The binder, an antibody Fv, covered a patch of the divalent-cation tolerance protein CutA formed by two helical stretches and their neighbouring loops, where charged side chains lay among a few nonpolar ones.

Target: MSDSNHDFCVVLTTTNDDENKHAIIKALLSKQLAACIQEIPMTSHYVWQEEVCHDSETLLVIKSKKSLYTLVEESIRELHNYEVPQIVQLDIAAGFQPYLSWIAANTLETQKH

Starting design: VH: EVQLQQSGPELVQPGASVKISCKTSGYTFTINTIHWVKQSHGKSLEWIGGIYTLDGKASYKQSFKDKATLTVDKSSSTAYMELNSLTSEDSAVYYCATYGLLYWGQGTLVTVSA VL: DILLTQSPAILSVSPGERVSFSCRASQSVVLALHWFQQRINGSPRLLIEYADDRISGIPSRFSGSGSGTDFTLTINSVESEDIADYYCQQDLEKPWTFGSGTKLEIK

All structures here were modelled, and every effect on binding was a computational judgement of the predicted interface, with nothing measured. Binder residues carry H: (heavy) or L: (light) and are numbered sequentially along each chain; target residues have no prefix. Each variant was built on the best design so far, called the template.

## Variant 1

H:L54S replaced a CDR-H2 leucine that rested against E83. The predicted binding, relative to the starting design, was better, and this became the template.

The serine hydrogen-bonded to R77, while salt bridges appeared from H:D55 to R77 and from framework H:K74 to E83. A small polar group probably suited this charged spot better than leucine.

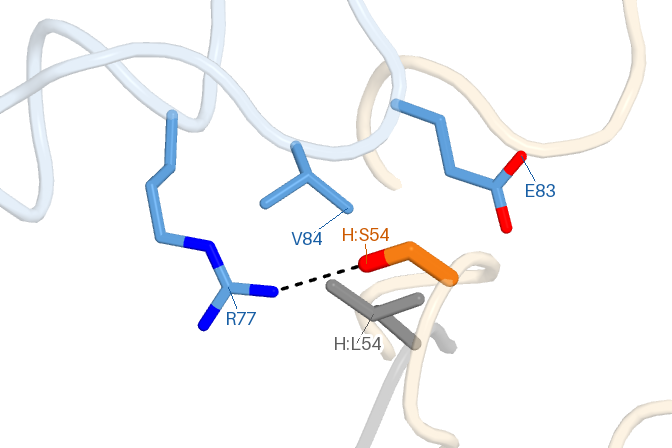
H:L54S beside R77, E83 and V84, with the old side chain gray, the new one orange and target residues blue. The close-ups each come from a single predicted structure, whose polar contacts are dashed; the text goes by what most predictions agree on, which may be fewer bonds.

## Variant 2

H:I31G + H:N32W + H:G100A changed CDR-H1 and CDR-H3. H:I31 had lain against N81 and Y82, H:N32 had grazed R77 through H80, and the H:G100 backbone had hydrogen-bonded to E78. After these swaps, the binder was predicted to bind tighter, and all were kept.

The tryptophan leaned on L79 and hydrogen-bonded to the backbone of L79 and H80, and H:Y99 also met L79. The glycine and alanine made only glancing contact. Covering the leucine may have helped, though no swap was isolated.

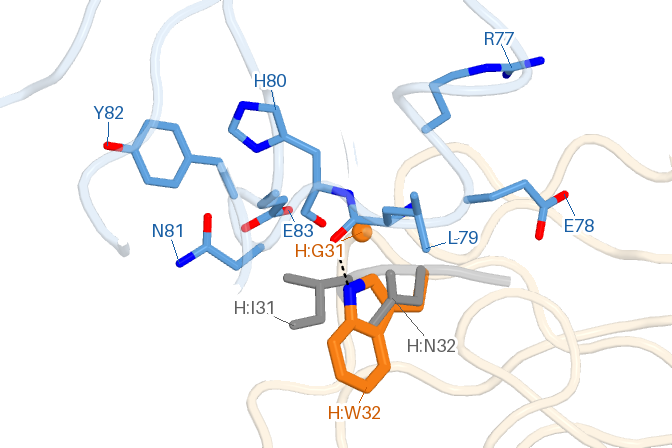
H:N32W and H:I31G alongside target residues R77 through E83.

## Variant 3

In H:T33V + H:L102A + L:E93L, only the threonine had any steady contact to lose, brushing R77 and E78. Next to the template, this variant was predicted to bind better, and it took over.

H:V33 settled against E78 and L:L93 reached L71, while H:A102 stayed clear of the target. The added nonpolar contact was a plausible source of the shared gain.

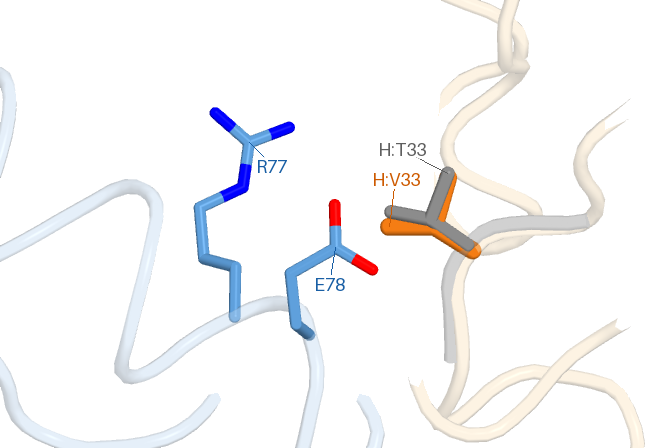
H:T33V near R77 and E78.

## Variant 4

Here H:F29N + H:A100R + L:D91E was examined. H:F29 had no lasting contact, H:A100 skimmed E78, and L:D91 held K31 by a salt bridge and a backbone hydrogen bond. Modelled binding was enhanced, and the swaps were carried forward.

H:N29 met N81, H:R100 lay along E78 and L79, and L:E91 pressed against K31, keeping the salt bridge. H:W32 shifted from L79 to Y82 and E83, bonding to the N81 backbone. Longer side chains at H:100 and L:91 may have filled the interface more fully.

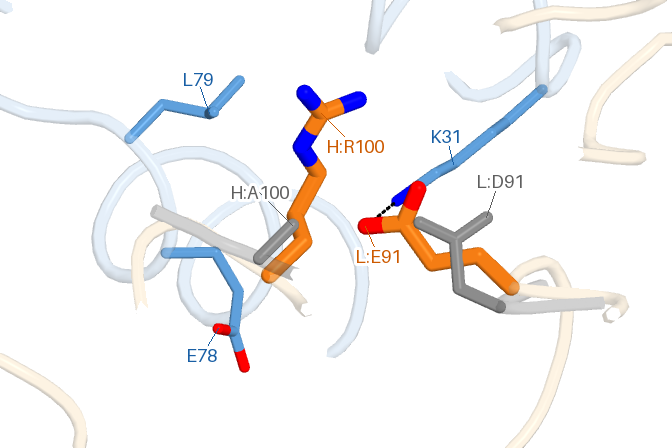
L:D91E and H:A100R with K31, E78 and L79.

## Variant 5

H:Y52E + H:S54K + L:V30L altered the tyrosine lying on R77, the serine now bonded to both R77 and E83, and a CDR-L1 valine touching K31 and Q32. Given these swaps, the variant was expected to fall far short of the template and was dropped.

H:E52 gained a salt bridge to R77, but H:K54 lost the serine's hydrogen bonds and H:W32 left Y82 and E83. L:L30 kept the valine's partners. The new charge pair apparently could not repay the disruption around E83.

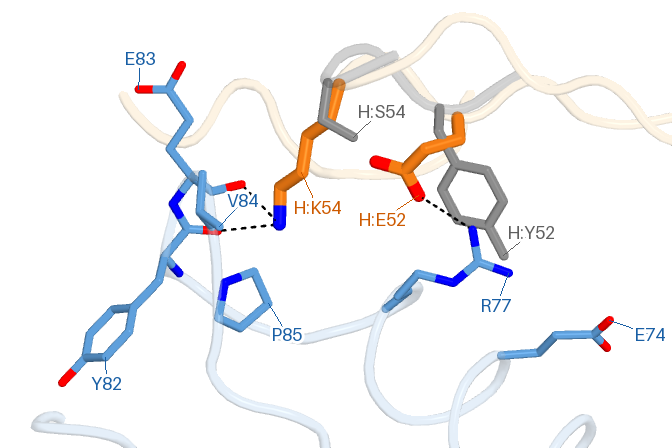
H:S54K and H:Y52E near E74, R77 and the Y82 to P85 stretch.

## Variant 6

H:H35N + L:V30M + L:L92I replaced a histidine hydrogen-bonded to E78, the valine on K31 and Q32, and a CDR-L3 leucine on K31 and L108. These swaps were predicted to leave the binder holding the target far less tightly, so the template stood.

H:N35 and L:I92 kept the same partners, while L:M30 traded K31 for L108. The hydrogen bonds from H:T53 and the H:S54 backbone to E83 disappeared. These modest changes did not readily explain so large a drop.

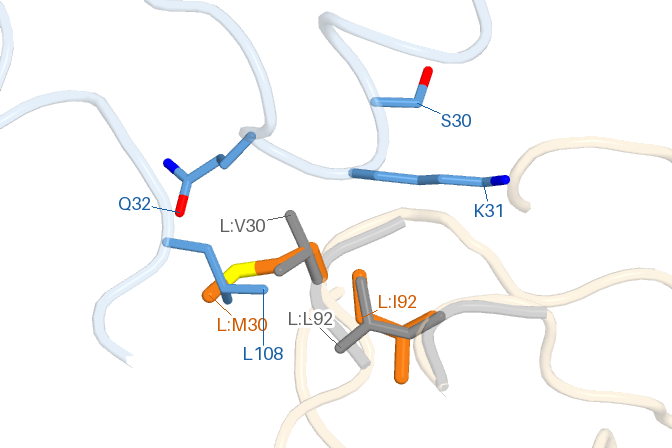
L:V30M and L:L92I around S30, K31, Q32 and L108.

## Variant 7

H:N29G + L:V30L + L:E91D changed the residues contacting N81, the K31 and Q32 pair, and K31, respectively. Against the template, the computed result was worse, and nothing was kept.

Glycine scarcely reached N81, although L:L30 held its contacts and L:D91 still paired with K31. Elsewhere, L:L31 lost its backbone bond to S30, L:L92 left L108, and L:K94 lost its salt bridge to E78, suggesting a less well seated light chain.

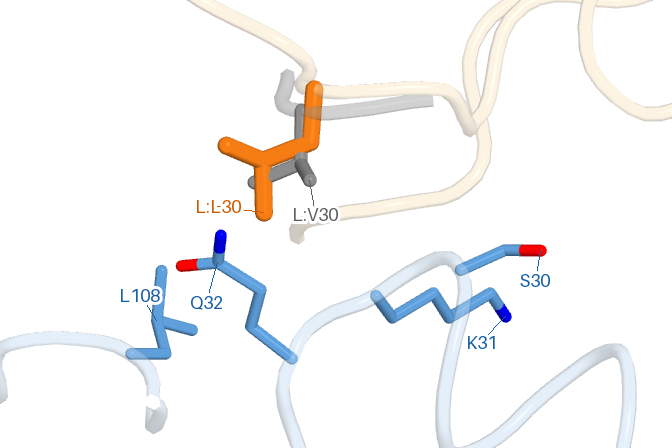
L:V30L next to S30, K31, Q32 and L108.

## Variant 8

L:L31Q + L:A32Y + L:Y50V reworked the light chain. L:L31 had rested on S30 and bonded to it backbone to backbone, L:A32 had grazed S30 and K31, and L:Y50 had covered K26, A27 and S30. After these swaps, the binder was expected to bind much more loosely, and they were discarded.

L:Y32 covered A27, S30 and K31, but L:V50 reached only K26 and L:Q31 lost the backbone bond. L:E91 also sat close to the like-charged E78. Relocating the aromatic ring seemed a poor substitute for the original fit.

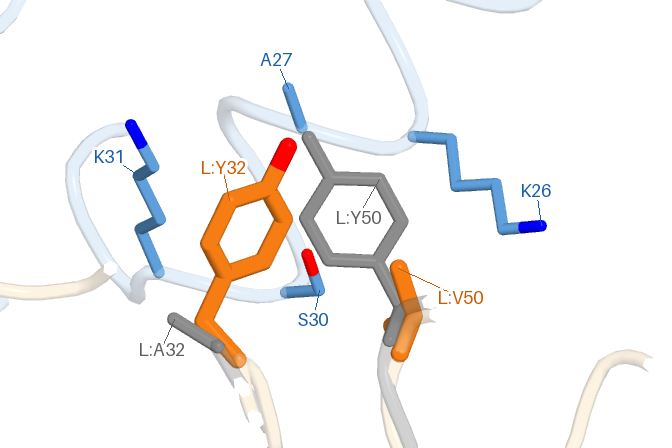
L:Y50V and L:A32Y facing K26, A27, S30 and K31.

## Variant 9

H:N29S + H:S54N + H:Y99F changed the asparagine on N81, the serine between R77 and E83, and the CDR-H3 tyrosine on L79. Next to the template, the variant was predicted to bind worse and was set aside.

H:N54 still hydrogen-bonded to R77 and E83, and H:F99 still covered L79. However, H:S29 hardly reached N81 and H:T53 lost its bond to E83, either of which might have mattered.

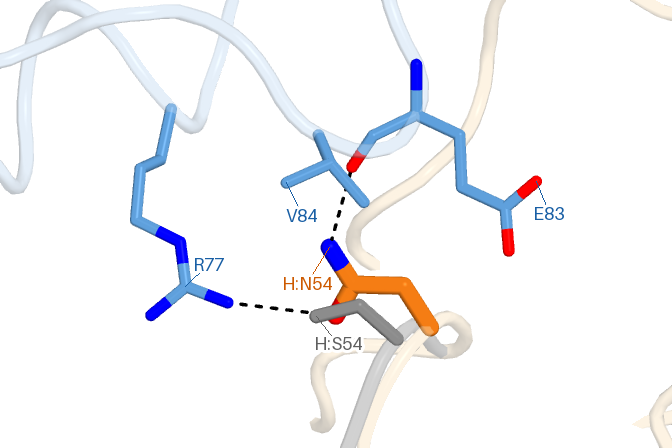
H:S54N among R77, E83 and V84.

## Variant 10

Here H:V33T + H:S54L + H:A102L was examined, restoring three starting residues. The valine had touched E78, the serine R77 and E83, and the alanine nothing steadily. Predicted binding was diminished, leaving the template unchanged.

H:T33 still met E78 and H:L102 remained out of contact. H:L54 lay on E83 and V84 without hydrogen bonds, and H:T53 and H:W32 lost theirs to E83 and N81. This fitted the earlier preference for serine over leucine.

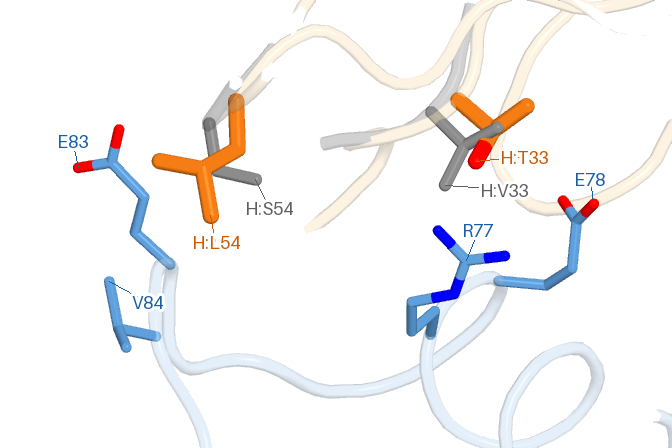
H:S54L and H:V33T with R77, E78, E83 and V84.

## Variant 11

L:Y50R alone replaced the CDR-L2 ring spanning K26, A27 and S30. Given this swap, the variant was expected to trail the template and was not adopted.

The arginine touched K26 and S30 but missed A27, and it placed a positive charge beside K26. H:R100 likewise came near K31. Repulsion and lost ring contact were the likely costs on this lysine-bearing helix.

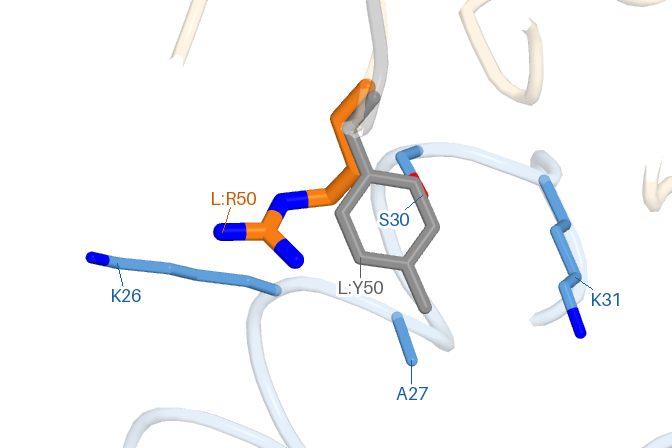
L:Y50R opposite K26, A27, S30 and K31.

## Variant 12

H:T28S + H:R100K + L:E91Q changed a threonine skimming N81, the arginine along E78 and L79, and the glutamate paired with K31. The swaps left the binder with a weaker predicted grip, and the template was retained.

H:S28 stayed peripheral, and H:K100 kept the arginine's partners while adding a backbone bond to E78. Neutral L:Q91 lost the K31 salt bridge, a plausible cost, though the L:K94 bridge to E78 also vanished.

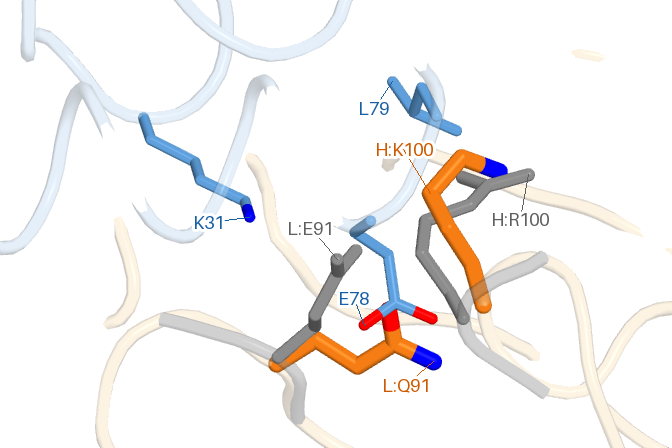
H:R100K and L:E91Q near K31, E78 and L79.

## Variant 13

H:N29T + H:V33K + L:E91I replaced residues contacting N81, E78 and K31, respectively. Compared with the template, the modelled outcome was worse, and the variant was dropped.

H:T29 still touched N81, and H:K33 formed a salt bridge to E78. However, L:I91 met K31 without balancing its charge, and H:W32 lost its hold on N81 through E83. Those losses perhaps outweighed the new bridge.

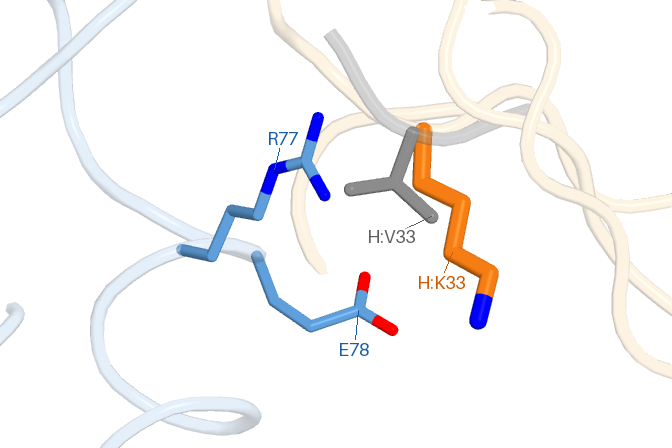
H:V33K beside R77 and E78.

## Variant 14

H:W32N + H:Y52H + H:Y99R exchanged the aromatic residues on the N81 to E83 loop, R77 and L79, respectively. After these swaps, the binder was predicted to bind more loosely, so none was carried forward.

H:H52 stayed on R77 and added a hydrogen bond, but H:N32 had no stable contact and H:R99 only grazed E19 and E78. Lost aromatic cover of the loop and L79 was a reasonable explanation.

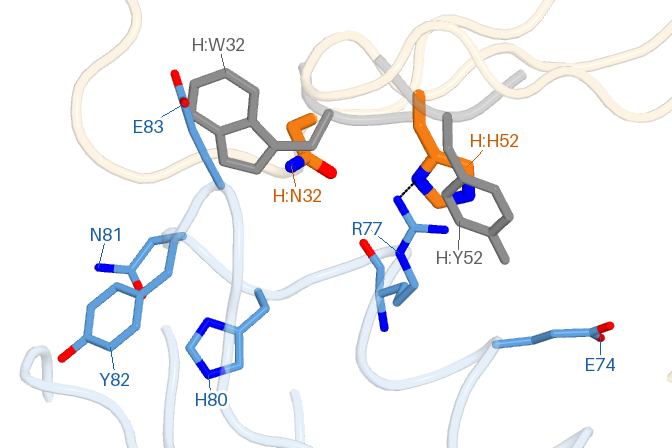
H:W32N and H:Y52H with E74, R77 and H80 through E83.

## Variant 15

H:Y99D + H:R100K + L:L93A changed the tyrosine on L79, the arginine on E78 and L79, and the leucine on L71. Next to the template, this variant was predicted to bind worse and was not kept.

H:K100 preserved the arginine's contacts, but H:D99 hardly touched the target and L:A93 no longer reached L71. Reduced cover of the two target leucines probably contributed.

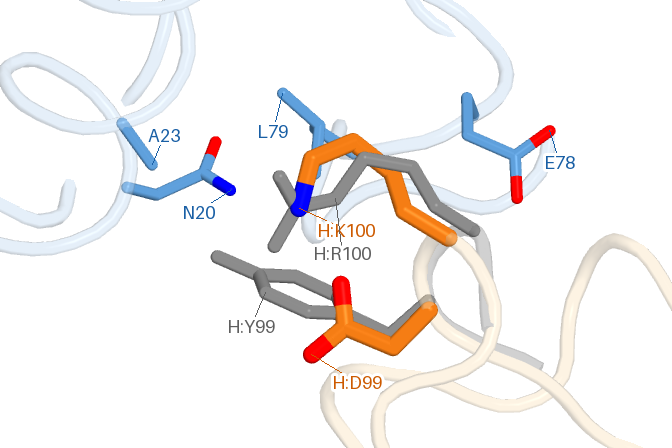
H:R100K and H:Y99D near N20, A23, E78 and L79.

## What the predictions favored

Variant 4 was the best overall, with a confidently modelled interface and far better predicted binding than the start. It carried H:F29N + H:I31G + H:N32W + H:T33V + H:L54S + H:G100R + H:L102A + L:D91E + L:E93L.

Final design: VH: EVQLQQSGPELVQPGASVKISCKTSGYTNTGWVIHWVKQSHGKSLEWIGGIYTSDGKASYKQSFKDKATLTVDKSSSTAYMELNSLTSEDSAVYYCATYRLAYWGQGTLVTVSA VL: DILLTQSPAILSVSPGERVSFSCRASQSVVLALHWFQQRINGSPRLLIEYADDRISGIPSRFSGSGSGTDFTLTINSVESEDIADYYCQQELLKPWTFGSGTKLEIK

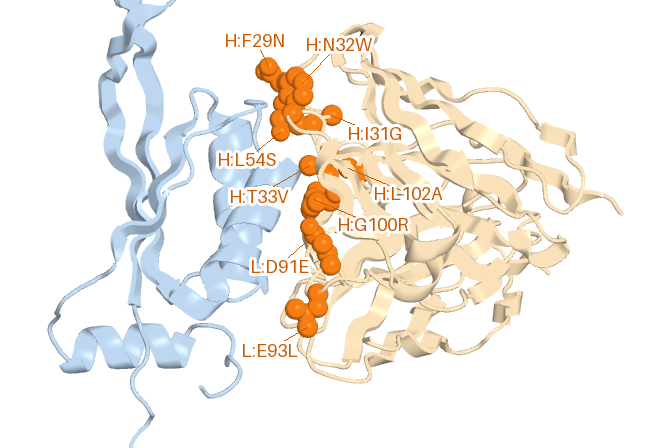
The whole final complex, with the target pale blue, the binder pale orange and side chains that differ from the start as orange spheres.

On the heavy chain, the predictions favored a small polar serine at H:54 between R77 and E83, supported by H:T53 and H:K74. Aromatic residues suited H:32 against the N81 to E83 loop, H:52 on R77 and H:99 on L79. H:N29 met N81, while H:V33, H:H35 and the long H:R100 surrounded E78.

On the light chain, they favored tyrosine at L:50 over the K26 to S30 helix, acids at L:53 and L:91 facing K26 and K31, and L:K94 opposite E78. Nonpolar residues at L:30, L:31, L:92 and L:93 covered S30 through Q32, L108 and L71.

The clearest things to avoid were leucine at H:54 and arginine at L:50, the only positions changed alone. Evidence from combined swaps also argued against removing the L:91 charge, stripping aromatic cover, or gaining a salt bridge at the expense of existing packing and hydrogen bonds.